# Mutations in a minibinder designed against RFX6

The target was the DNA-binding protein RFX6 from Acari.

Target sequence: MPIYFFEFLYQRLESNYELKEGICLPRCLLYQHYLDYTRKNSCKAIGAAAFGKLVRQKFPKITTRRLGTRGQSKYHYYGVGIRKTSIYFADEKQIQNQNKIQNSNTLLISDK

Starting binder sequence: NPEDEERSRIILILVKRLRIIRKIVERLRKEGSKKAKRIIRILERIARIHNMIAYILFKAKSEQ

Modelled complex:
């Protein structure tokens, strides 16, 4: 394990994301951003479950929501957004527009 | 869960310390002196311990 493994993991989360009321982001989107980073830096990725634990530890106030149409719903983090300074910032607007288009068919399932 | 919250708080403290150690090591590498190289070895040992403790706490599960 690299000496600064956890420092880099948490720094990436801090650099790209922030607590943001009213915003939902798919959990898979944050993991895709992480995989993009690991691929570009030729380092081994942790699994999606471990990464999700890391996100909830960094942002303990966020909750999980299941959003989308039947058969196409995905788990989302509620209460976290993408920082304006992040290279991924454009993805937040795209996700929010997609959620608006699908709002009439959305299945809302609360996380326990 | 109070135990998960306490572990998360400790991990964040360890991560902040790792950031400080890394920045000091970077400055010492630019200096490049023999004394700086000895200090780097000590600091990297401390950093490895911090990272190992963070990993153990991250993998730990709540018992209750």

All structures and binding effects described here were predicted by computation, and none was measured.

## p.Arg22Lys + p.Val25Trp

In the binder's first helix, Arg22 lay against target Tyr4, Glu7 and Phe8 and formed a salt bridge with Glu7, while Val25 grazed Tyr4. The design ranked far worse than the parent sequence, here the starting binder, and was discarded. No reliable pose emerged. Lysine may lack arginine's reach, or tryptophan may have crowded Tyr4.

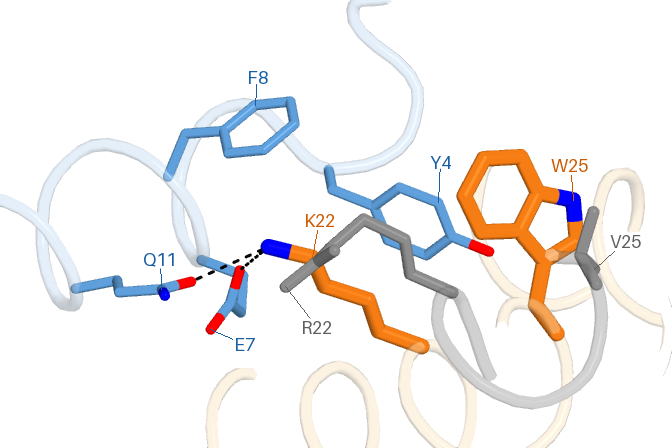
Binder p.Arg22Lys + p.Val25Trp near target Tyr4, Glu7, Phe8 and Gln11, with old side chains gray, new ones orange and target residues blue. In every panel, a dashed line is a polar contact in that particular model; the text follows the consensus of the predictions, so the two can differ.

## p.Arg22Ile + p.Ala47Val

Binder Arg22 was replaced together with Ala47, which met target Tyr4 from the second helix. This pair underperformed severely in silico and could not be placed with confidence. Isoleucine cannot form a salt bridge, though the bulkier valine may also have contributed.

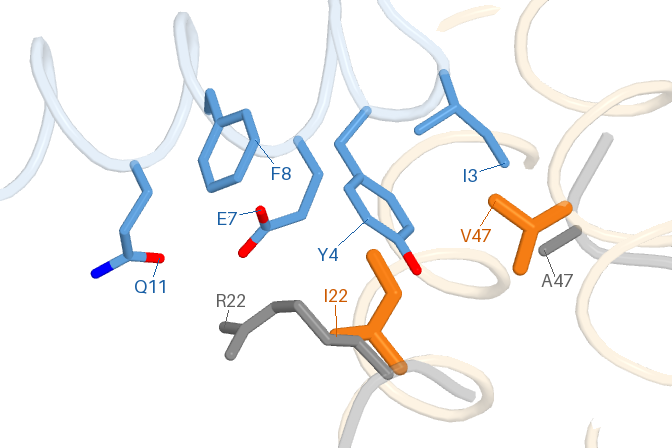
Binder p.Arg22Ile + p.Ala47Val near target Ile3, Tyr4, Glu7, Phe8 and Gln11.

## p.Tyr55Gly

Tyr55, in the binder's second helix, rested on target Met1 and Phe6. The design ranked better and became the parent sequence. Gly55 only brushed Phe6, so added contact did not explain the gain; the ring may have hindered the helix from settling.

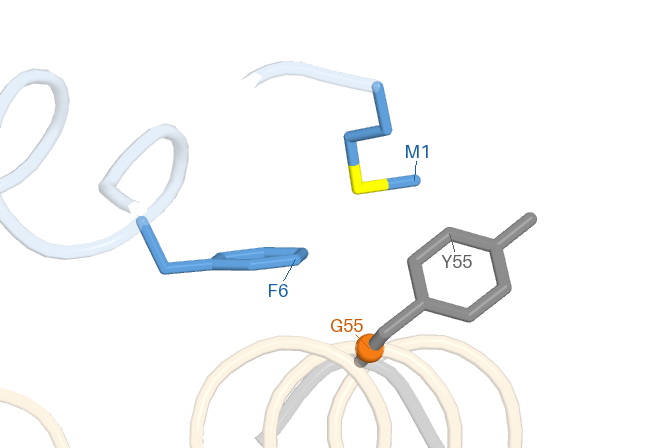
Binder p.Tyr55Gly near target Met1 and Phe6.

## p.Ile21Thr + p.Lys61Arg

Binder Ile21 skimmed target Tyr4, and Lys61, in the terminal loop, lay along target Lys53 and Gln57. The design came out behind in the prediction. Thr21 remained marginal, and Arg61 kept only Gln57. Binder Arg22 stopped packing against Glu7, and binder Phe58 lost its backbone hydrogen bond to Lys53. A looser hold around Lys53 may have mattered.

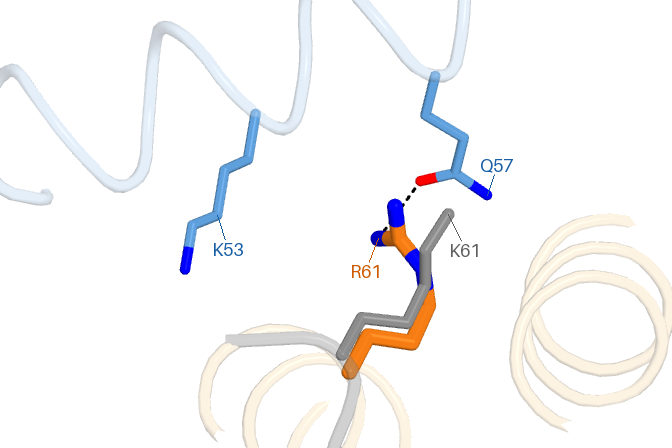
Binder p.Lys61Arg near target Lys53 and Gln57.

## p.Leu18Ile + p.Arg48Tyr

Binder Leu18 contacted target Tyr4 and Glu7, and binder Arg48 covered target Ile3. The combination ranked far worse. Both replacements kept those partners, and although binder Arg22 no longer packed against Glu7, the contacts did not account for so large a drop.

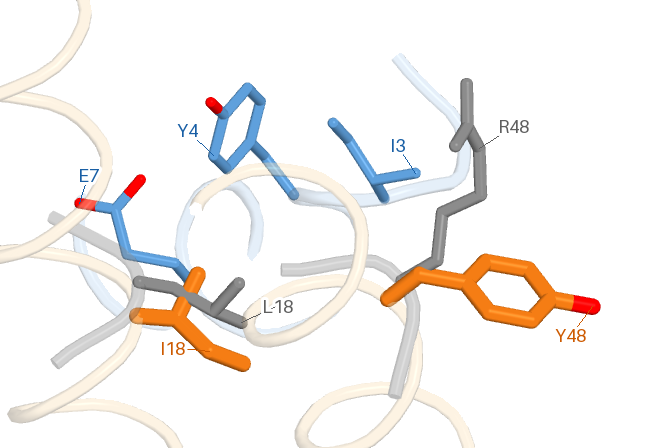
Binder p.Leu18Ile + p.Arg48Tyr near target Ile3, Tyr4 and Glu7.

## p.Ile11Leu + p.Arg19His

In the first helix, binder Ile11 touched target Tyr10, while Arg19 made a salt bridge with target Glu7 and a hydrogen bond to Gln11. The design underperformed the parent sequence in silico. Leu11 kept Tyr10. His19 packed against and hydrogen-bonded to Glu7 but missed Gln11, so its shorter, largely neutral side chain was a plausible cause.

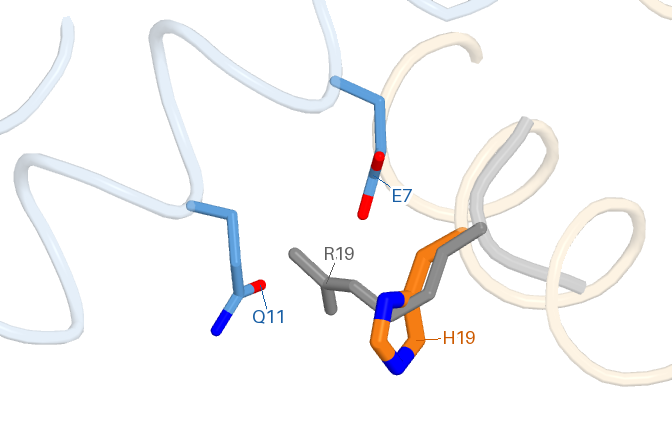
Binder p.Arg19His near target Glu7 and Gln11.

## p.Val15Ile + p.Arg29Tyr

Binder Val15 sat among target Phe6, Glu7 and Tyr10; Arg29 had no lasting target contact. The prediction put this design far behind. Ile15 lost Glu7, and Tyr29 remained unengaged. Binder Ile11 left Tyr10, and binder Phe58 lost Gln57 and its hydrogen bond to Lys53, suggesting a shifted pose attributable to neither mutation individually.

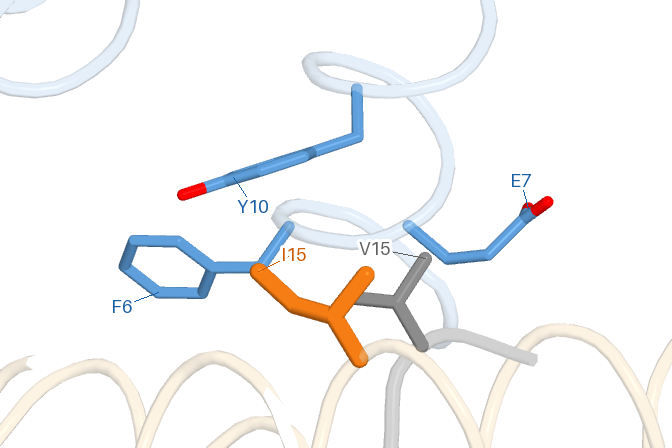
Binder p.Val15Ile near target Phe6, Glu7 and Tyr10.

## p.Arg22Glu + p.Arg48Lys

These binder arginines had engaged target Tyr4, Glu7 and Phe8 (Arg22) and Ile3 (Arg48). The design ranked far worse, with no dependable pose. Glu22 would be expected to repel target Glu7, although the effect of Lys48 was not isolated.

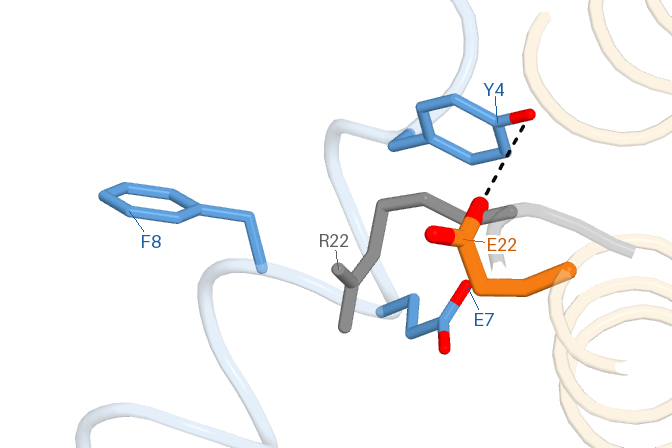
Binder p.Arg22Glu near target Tyr4, Glu7 and Phe8.

## p.Val15Ile + p.Ile21Ser

Binder Val15 contacted target Phe6, Glu7 and Tyr10, and Ile21 lay at the edge of Tyr4. The design ranked about level with the parent sequence, which was kept. Ile15 retained all its partners, so isoleucine could evidently fit here. Ser21 packed against and hydrogen-bonded to Tyr4, perhaps offsetting lost packing of binder Arg22 on Glu7 and Phe58 on Gln57.

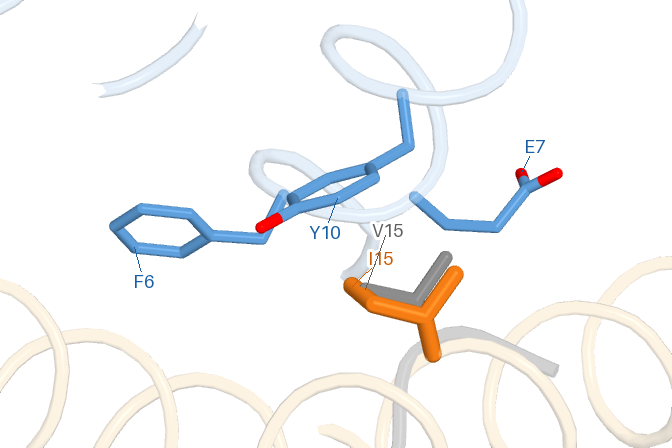
Binder p.Val15Ile near target Phe6, Glu7 and Tyr10.

## p.Lys59Ala + p.Lys61Leu

Binder Lys59, late in the second helix, grazed target Lys53, while Lys61 lay against Lys53 and Gln57. This design outperformed the parent sequence in silico and replaced it. Ala59 stayed peripheral; Leu61 kept both contacts and added a backbone hydrogen bond to Lys53. Binder Glu63 gained a salt bridge to Lys53, and binder Ser8 met Gln57 as Phe58 left it. Removing positive charge near Lys53 probably helped, though the mutations were not tested separately.

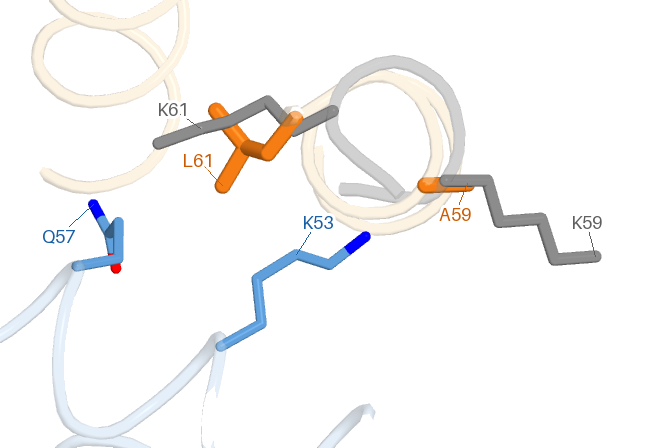
Binder p.Lys59Ala + p.Lys61Leu near target Lys53 and Gln57.

## p.Phe58Leu

Binder Phe58 spanned target Phe6, Ala50, Lys53 and Leu54, with a backbone hydrogen bond to Lys53. The mutation ranked worse. Leu58 lost Ala50 and the hydrogen bond, although binder Asn51 gained packing on Phe6. Leucine was probably too small for this largely hydrophobic patch.

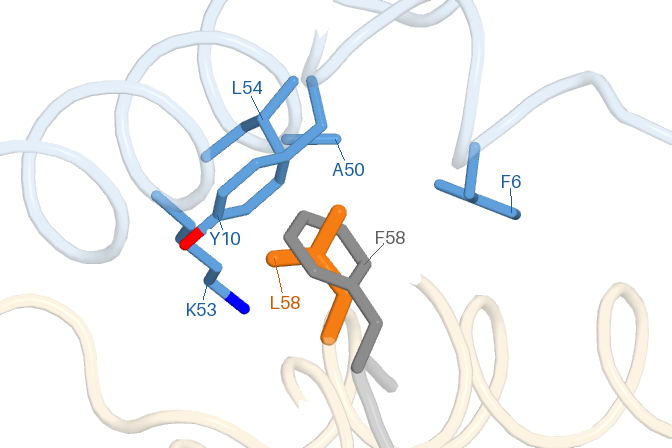
Binder p.Phe58Leu near target Phe6, Tyr10, Ala50, Lys53 and Leu54.

## p.Arg22Val

Binder Arg22, the partner of target Tyr4, Glu7 and Phe8, was changed alone. The design came out far behind in the prediction. Val22 touched Tyr4 and Glu7 but lost Phe8 and the salt bridge. Binder Val15 also left Glu7, and Ser8 lost a hydrogen bond to Gln57. Together with the earlier replacements, this suggested a need for both arginine's length and its charge.

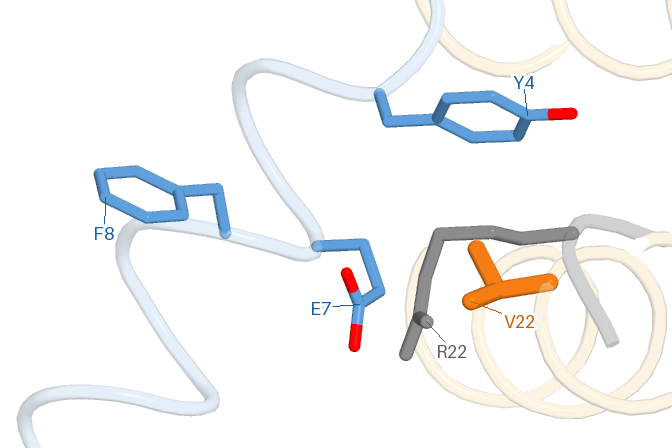
Binder p.Arg22Val near target Tyr4, Glu7 and Phe8.

## p.Leu12Ser

Leu12, in the binder's first helix, leaned on target Tyr10. The ranking was essentially unchanged, and the mutation was not adopted. Ser12 merely brushed target Gln57, and binder Arg22 stopped packing against Glu7. Binder Ile11 and Val15 may have covered Tyr10 sufficiently.

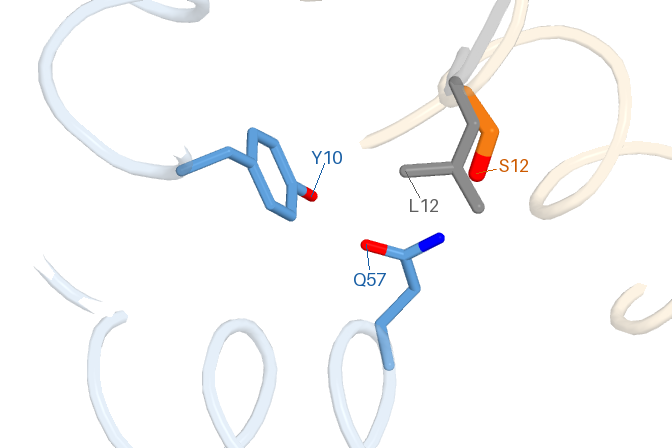
Binder p.Leu12Ser near target Tyr10 and Gln57.

## p.Val15Ile + p.Phe58Leu

Both binder residues touched target Phe6, with Val15 also reaching Glu7 and Tyr10, and Phe58 reaching Ala50, Lys53 and Leu54. The pair underperformed in silico. Ile15 preserved its contacts, Leu58 again lost Ala50 and the hydrogen bond, and binder Glu63 lost its salt bridge. The earlier single mutation pointed to Leu58 as the likelier cause.

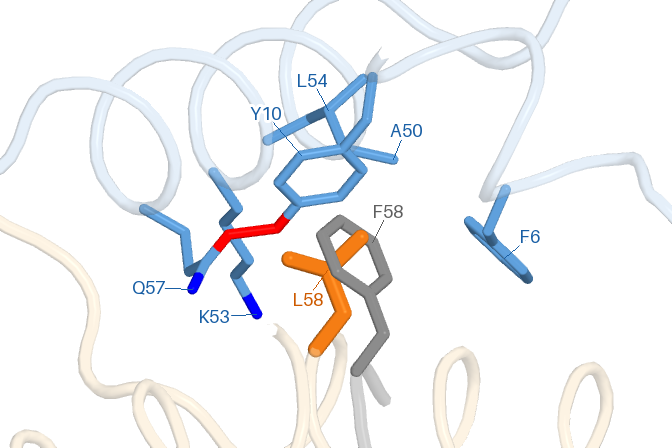
Binder p.Phe58Leu near target Phe6, Tyr10, Ala50, Lys53, Leu54 and Gln57.

## p.Phe58Leu + p.Glu63Pro

Binder Phe58 occupied the patch around target Phe6, and Glu63, in the terminal loop, paired with target Lys53. This design ranked worse. Leu58 showed the same losses as before, and Pro63 hardly reached Lys53. Binder Ala59 gained a backbone hydrogen bond to Lys53, apparently too little to compensate, while Ser8 lost its bond to Gln57.

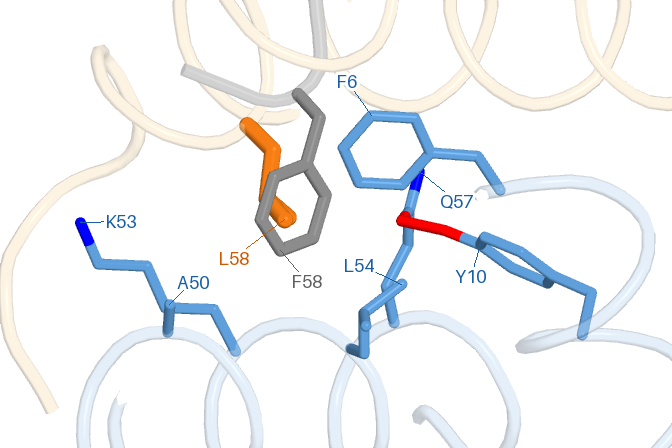
Binder p.Phe58Leu near target Phe6, Tyr10, Ala50, Lys53, Leu54 and Gln57.

## p.Asn51Pro + p.Ser62Gln

From the second helix, binder Asn51 hydrogen-bonded to the backbone of target Pro2, Phe5 and Phe6 and touched Ile3; binder Ser62 skimmed Lys53. The design fell far behind in the prediction, and no credible pose was obtained. Proline lacks asparagine's side-chain amide and tends to kink helices, making it the likelier, though unisolated, cause.

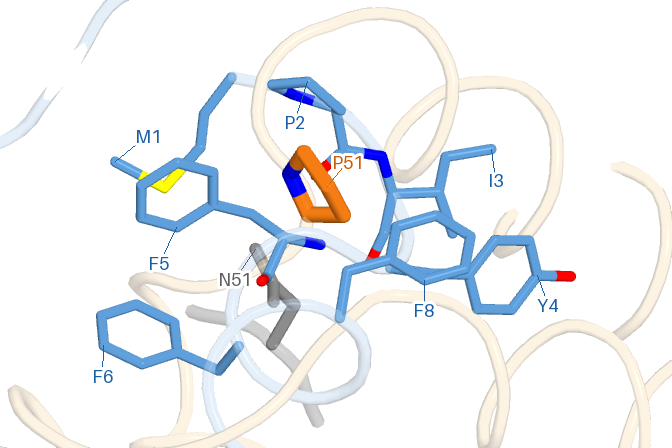
Binder p.Asn51Pro, overlaid on the parent pose, near target Met1, Pro2, Ile3, Tyr4, Phe5, Phe6 and Phe8.

## Final design and target preferences

The best design carried p.Tyr55Gly + p.Lys59Ala + p.Lys61Leu. It ranked far better than the starting binder, and its interface was predicted with confidence.

Final binder sequence: NPEDEERSRIILILVKRLRIIRKIVERLRKEGSKKAKRIIRILERIARIHNMIAGILFAALSEQ

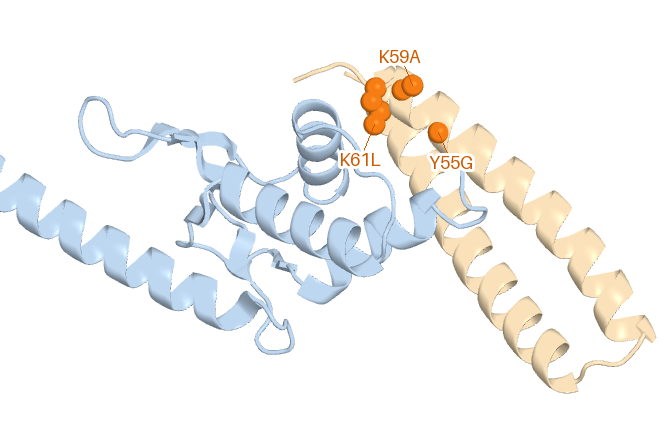
The final complex, with the target pale blue, the binder pale orange and side chains differing from the start as orange spheres.

The predictions favored arginine at binder position 22, spanning target Tyr4, Glu7 and Phe8, and the large Phe58 ring against target Phe6, Ala50, Lys53 and Leu54. Evidence from paired mutations also supported Asn51 for bonding to the target backbone and Arg19 for reaching Glu7 and Gln11. Hydrophobic binder residues 11, 15 and 18 covered target Tyr10, Phe6 and Tyr4, whereas position 12 tolerated serine.

Glycine was preferred to tyrosine at binder position 55. Near target Lys53, the predictions favored uncharged residues at 59 and 61, with acidic Glu63 alongside. They argued against shortening or reversing the charge of residue 22, shrinking residue 58 to leucine and, less certainly, placing proline at 51.